# Shaping a minibinder for a protein adenylyltransferase

How can a small helical protein cover exposed hydrophobic side chains while also satisfying the charged groups beside them? That is the problem posed by this site on the protein adenylyltransferase of Methanobacterium subterraneum.

Target sequence, possibly one domain of the protein: MKREIREQVEKFLEKQDAVVLSYLFGSVAQQRAGKLSDVDLAVYLDETLNSYEKFDLELGLLSDLGDIIGTDRVDLVVMNDAPISLNFEVINANHPLFIRDKDL

Starting 85-residue binder: MSEEEYEELVEEVKRLVEEVLEGRSLPSIEYVERRLDELDRVVEEDEEFEFYRDILKRLLDYLRRKSRAEREEEEAEEAEEEASQ

Predicted structure:
């Protein structure tokens, strides 16, 4: 992913109050992406959101991220509901896009 | 739209969203477009109505993006087949 597009994605995610963490993963993060490769993103959302609120936000994020990145090939993993094996892959790729700095 | 037709529409939209959330199936673009068109004809303001209308709009955009991505993949596969001759 181009540096200026990454910066726009990071700024966008910072403005989304319900987004706590975000990662890039998959072939794009590993610099193995071809023309047909998806841009794989993961987000951890505010735990107070119910299923409908998470779904609505997921769809909105996909739409806006597609516009920013300039592709319809964006996949978004909502880590709150994802299998532990997938979340482990996301963390091991270790390409954070945004980490909200909240007081513990 | 009659009160009965409105109530049936709202219940149908709720079921549609529930089915997508449960991962059972994705609706067609045309189906979602028709539901949104029907919802846009409702003149009453209702928070529940607005919530489901907004979800459907976002779902429609998702479906359209997915459809474009699938077409692009098909075109690339066809080009690879032609190039391999």
């Amino acid at each position: 992913m181009k540096r200026e597009i990454r910066e726009q994605v990071e700024k966008f995610l910072e403005k989304q109050d319900a987004v706590v963490l975000s990662y890039l993963f998959g072939s794009v993060a590993q610099q193995r992406a071809g023309k047909l490769s998806d841009v794989d993103l993961a987000v951890y959302l505010d735990e107070t959101l119910n299923s409908y609120e998470k779904f609505d936000l997921e769809l909105g994020l996909l739409s806006d991220l597609g516009d920013i990145i300039g592709t319809d090939r964006v996949d978004l993993v909502v880590m709150n509901d994802a299998p532990i094996s997938l979340n482990f892959e996301v963390i091991n790729a270790n390409h954070p896009l945004f980490i909200r700095d909240k007081d513990l | 739209m009659s009160e009965e037709e409105y109530e049936e529409l709202v219940e149908e939209v709720k079921r549609l969203v529930e089915e997508v959330l449960e991962g059972r199936s994705l609706p067609s673009i045309e189906y979602v477009e028709r539901r949104l068109d029907e919802l846009d004809r409702v003149v009453e303001e209702d928070e529940e109505f607005e919530f489901y209308r907004d979800i459907l709009k976002r779902l429609l955009d998702y479906l359209r993006r997915k459809s474009r991505a699938e077409r692009e993949e098909e075109e690339a596969e066809e080009a690879e087949e032609e190039a391999s001759q």

All structures and outcomes here are computed rather than measured, so real binding may differ. Each mutant changes the binder that is the running best, initially the starting design.

## Mutant 1

What does A69G do in the binder's third helix?

Prediction: It underperforms in silico. Alanine rests against target D72 and R73, with a backbone hydrogen bond to R73. With glycine, no reliable binding arrangement emerges, perhaps because glycine offers less surface and loosens helices.

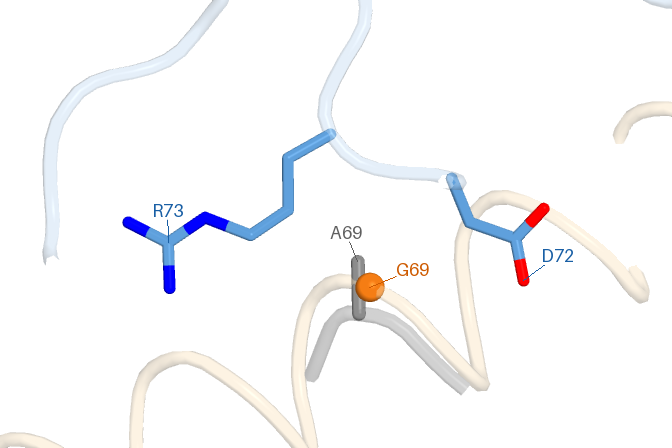
A69G beside target D72 and R73, with the old side chain gray, the new orange and target residues blue. These views use one predicted model apiece and draw its polar contacts as dashes; the discussion ignores those that don't recur across predictions.

## Mutant 2

How does D54L+R58T+R65M fare in the same helix?

Prediction: It ranks worse and cannot be placed with confidence. Binder D54 only grazes the target, but R58 forms a salt bridge with target D56, and R65 with target D67 and D72. Losing those positive charges may explain the result, though no change is tested alone.

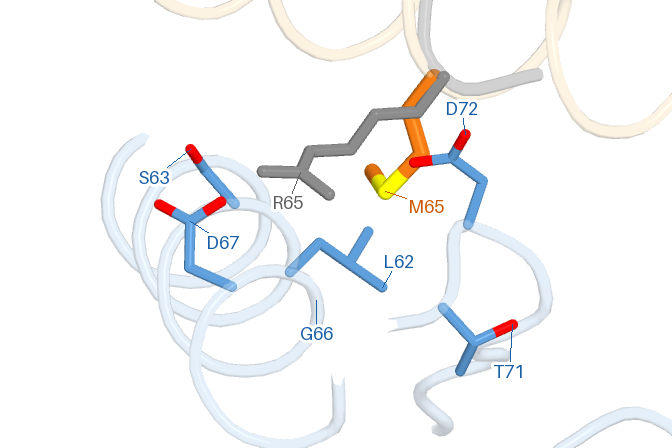
R65M, overlaid on the earlier pose, near target S63, D67 and D72.

## Mutant 3

What follows from Y52F+Y62R?

Prediction: The pair ranks far better and becomes the running best. Binder position 52 touches target Y52 with either ring. Arginine at 62 keeps tyrosine's contacts with target L59 and L62, adding a salt bridge to D75 and a hydrogen bond to the V74 backbone. Its hydrocarbon stem and charged tip seem suited to this mixed surface, although either change may contribute. Binder F51 also gains contact with target D56.

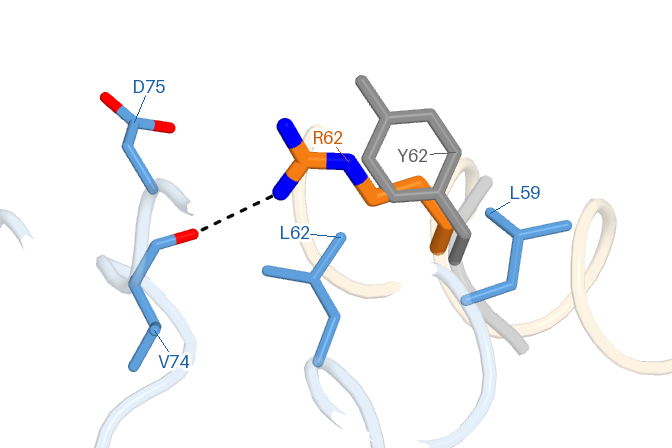
Y62R with target L59, L62, V74 and D75.

## Mutant 4

What is the effect of V17A in the first helix?

Prediction: It underperforms heavily in silico. Valine nestles against target Y52 and F55, whereas the alanine mutant has no dependable pose. A lone methyl group is probably too small to fill the space beside these rings.

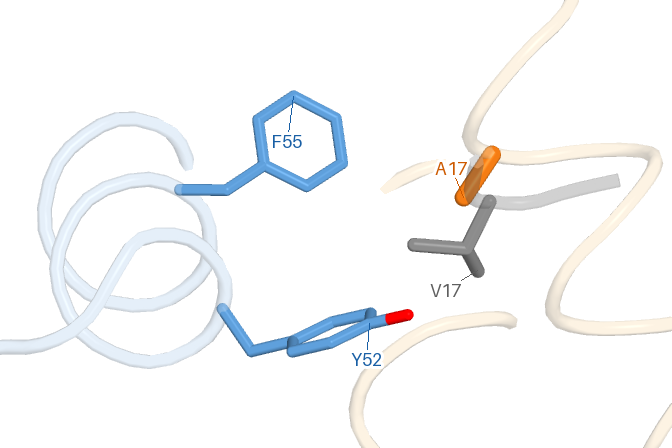
V17A, overlaid on the earlier pose, beside target Y52 and F55.

## Mutant 5

How does L21M, one turn along, compare?

Prediction: It outperforms the running best in silico and is carried forward. Both side chains meet target Y52 and F55, so the contacts alone do not explain the gain. Flexible methionine may fit the rings more comfortably.

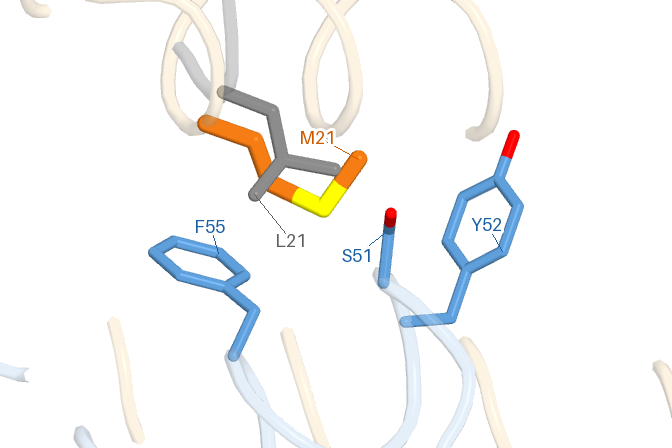
L21M with target S51, Y52 and F55.

## Mutant 6

What happens with E18R+R62P+E73D?

Prediction: The mutant ranks far worse, and its placement is uncertain. In the running best, E18 hydrogen-bonds to target Y52, R62 pairs with target D75, and E73 hardly reaches the target. Proline removes the charge at 62 and probably distorts the helix, but the other changes may share the cost.

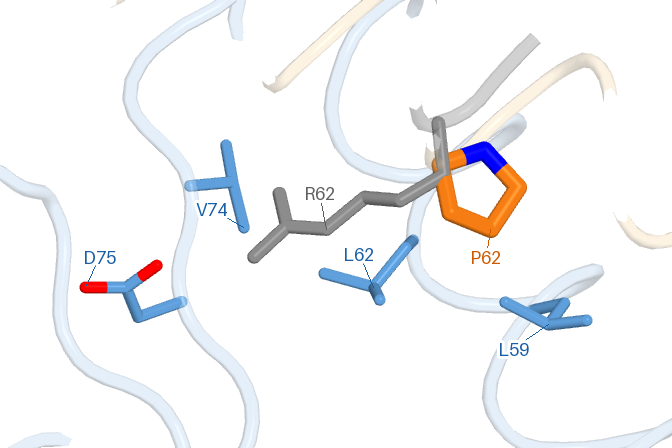
R62P, overlaid on the earlier pose, near target L59, L62, V74 and D75.

## Mutant 7

Where does A69K rank?

Prediction: It ranks worse. Lysine retains alanine's contacts with target R73 and adds a salt bridge to target D38. However, among other shifts, binder R62 loses its bonds to target V74 and D75. The new charge pair seems to cost more than it brings.

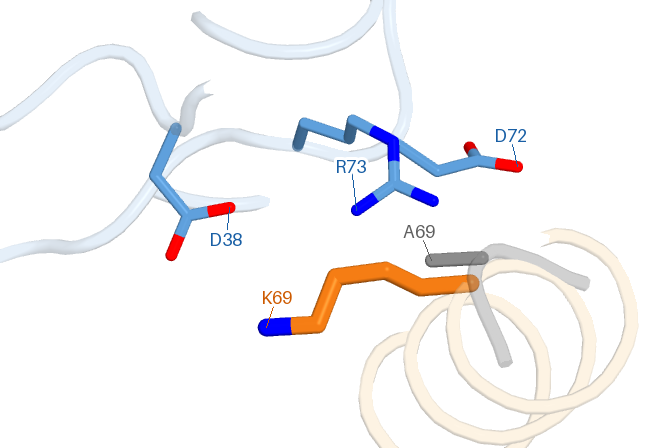
A69K with target D38, D72 and R73.

## Mutant 8

What comes of M21N+R65V?

Prediction: It underperforms by a wide margin in silico, with no convincing pose. Polar asparagine replaces the methionine lying against target Y52 and F55, while valine cannot reproduce arginine's salt bridges to target D67 and D72. Either loss could matter.

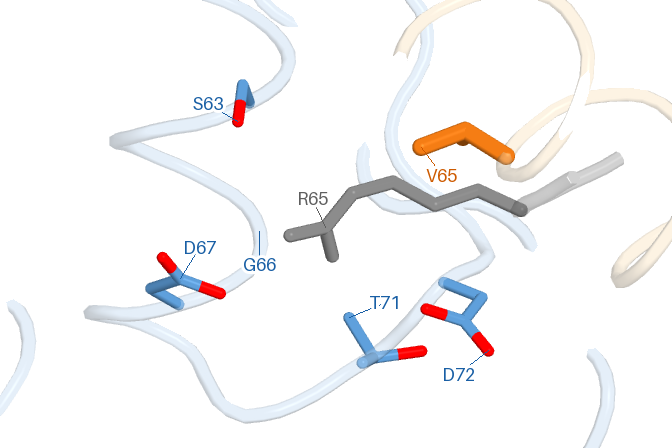
R65V, overlaid on the earlier pose, near target S63, D67 and D72.

## Mutant 9

How does the design respond to R68F?

Prediction: It ranks far worse. Arginine lies against target D72 and forms a salt bridge with it, whereas phenylalanine scarcely reaches it. Binder R65 also loses its hydrogen bond to the target S63 backbone. An uncharged ring appears a poor partner for this acidic loop residue.

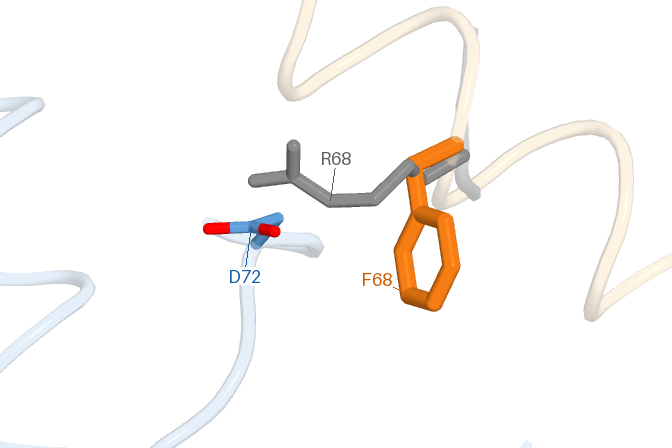
R68F beside target D72.

## Mutant 10

What does F51M do?

Prediction: It ranks about level, so the binder keeps F51. Phenylalanine touches target Y52 and D56, and methionine only Y52, suggesting that this contact with D56 is dispensable.

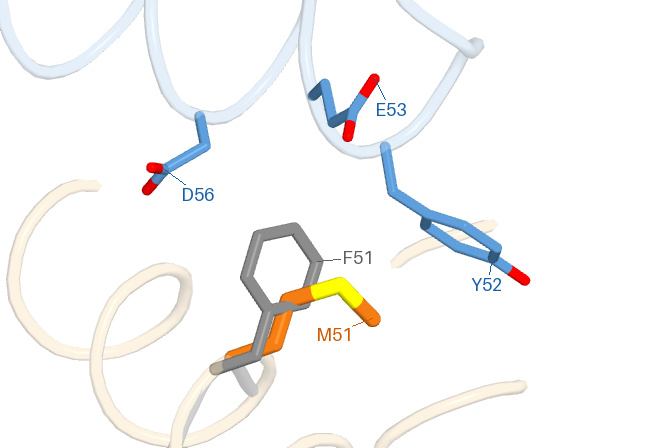
F51M with target Y52, E53 and D56.

## Mutant 11

How does K57P+E73A turn out?

Prediction: The pair underperforms severely in silico and yields no trustworthy pose. Binder K57 has no stable target contact and E73 only brushes target L36 and R73, so lost contacts explain little. Proline may disrupt the third helix, which carries much of the interface.

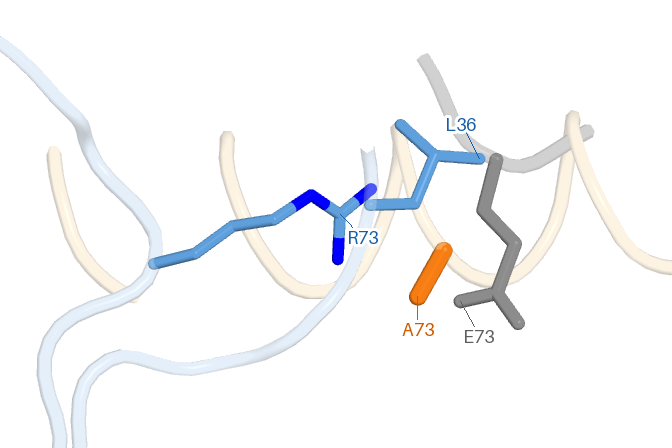
E73A, overlaid on the earlier pose, near target L36 and R73.

## Mutant 12

What results from L16I+E18D+D54R?

Prediction: This mutant ranks better, and all three changes join the running best. Position 16 still makes no lasting contact, and D18 preserves glutamate's hydrogen bond to target Y52. Position 54, previously unengaged, now forms a salt bridge with target D56, while binder R58 gains contacts with target G60 and the D56 backbone. Reversing the charge near D56 plausibly helps, though its effect is not isolated.

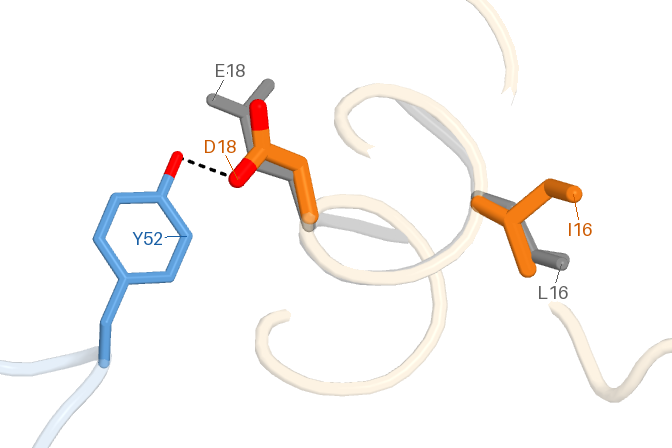
E18D and L16I, shown with target Y52.

## Mutant 13

Where does R65Y+E72R+A76M land?

Prediction: It ranks far worse. Tyrosine trades salt bridges with target D67 and D72 for hydrogen bonds to the backbone of target D72 and R73. Binder position 72, formerly paired with target R73, now brings a like charge close to it. Methionine settles against target L36, apparently too little to offset the poorer charge matching.

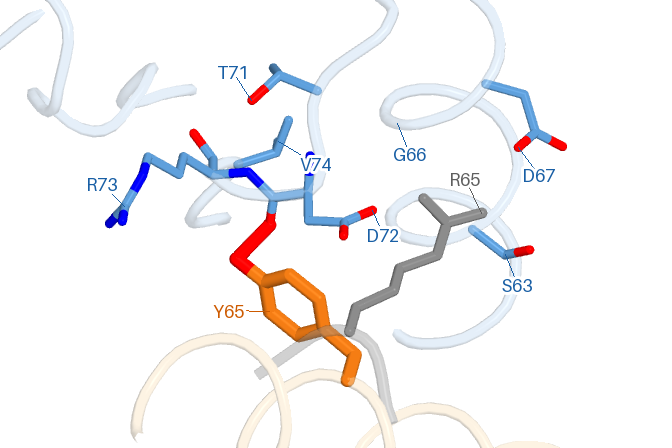
R65Y among target S63, D67, D72 and R73.

## Mutant 14

What about D18G+R68K+E72D?

Prediction: The combination underperforms in silico. Glycine gives up the hydrogen bond to target Y52, lysine touches target D72 without arginine's salt bridge, and the shorter aspartate no longer pairs with target R73. These losses cannot be weighed separately here.

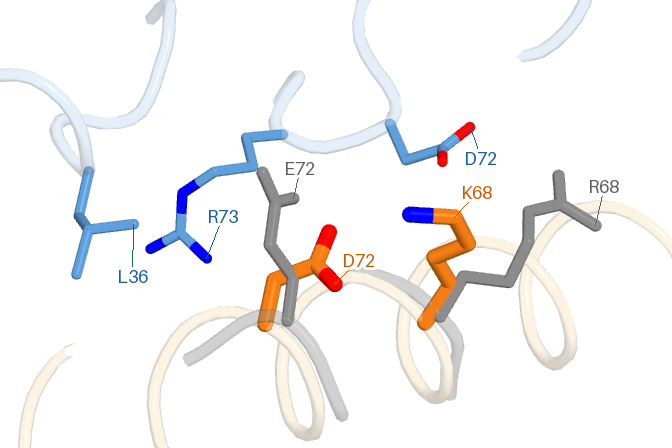
E72D and R68K with target L36, D72 and R73.

## Mutant 15

How does E7R+E73A compare?

Prediction: The ranking hardly moves, and neither change is kept. With either residue, position 7 has no steady partner and position 73 only skims target L36 and R73. This points to proline as the likelier problem in mutant 11.

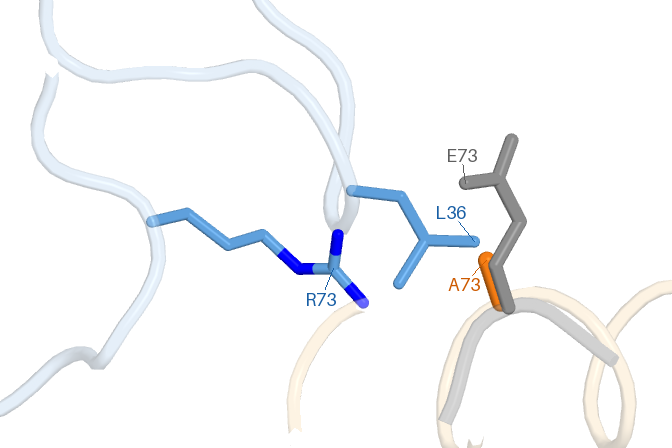
E73A near target L36 and R73.

## Mutant 16

What is the outcome of E72D+E73A+A76I?

Prediction: It roughly ties with the running best, which stays unchanged. Binder position 72 loses its contacts with target L36 and R73, A73 now leans on L36, and position 76 remains marginal. The salt bridge to target R73 may be expendable, or the new contact may compensate.

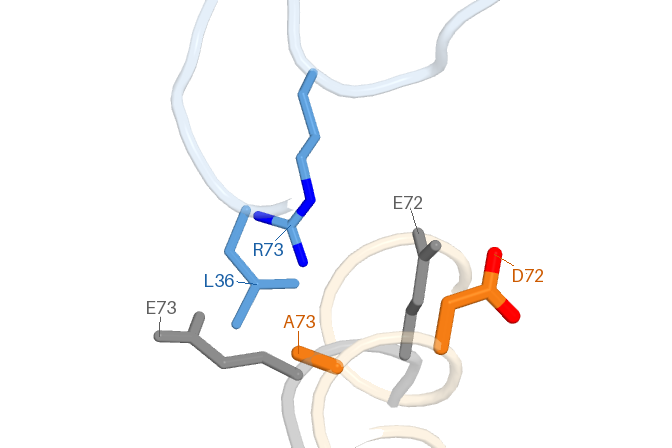
E73A and E72D with target L36 and R73.

## Which design ranks best overall?

Mutant 12 does. It carries L16I+E18D+L21M+Y52F+D54R+Y62R, ranks far better than the start and has a confidently predicted interface.

Final sequence: MSEEEYEELVEEVKRIVDEVMEGRSLPSIEYVERRLDELDRVVEEDEEFEFFRRILKRLLDRLRRKSRAEREEEEAEEAEEEASQ

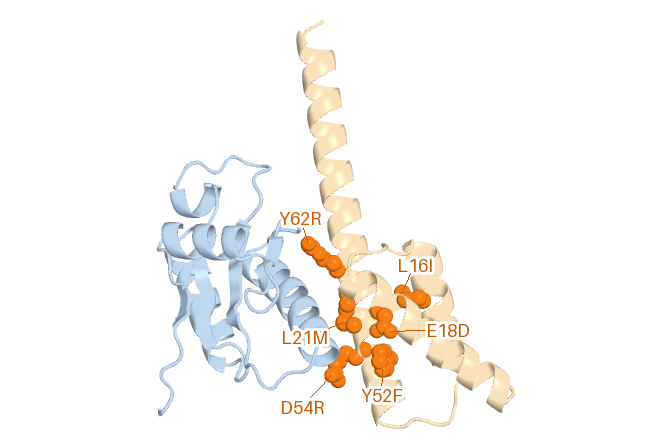
The final complex, with the target pale blue, the binder pale orange and side chains that differ from the start as orange spheres.

## What does this target want from a binder?

The predictions favor hydrophobic cover for target Y52 and F55, supplied by binder V17, V20, M21, F51, F52 and I55, with D18 hydrogen-bonding to the tyrosine. Valine is preferred to alanine at 17 and methionine to leucine at 21, while 51 accepts phenylalanine or methionine.

They also favor a row of arginines facing the target's acids: binder R54 and R58 at target D56, R62 at D75, R65 at D67 and D72, and R68 at D72. Binder D61 adds a hydrogen bond to target S63. Beside target R73, alanine suits binder position 69 better than glycine or lysine, while binder E72 supplies a salt bridge that seems less essential.

The modelled results argue against prolines in the third helix, uncharged replacements for the interface arginines and a positive charge facing target R73, although much of that evidence comes from combined changes.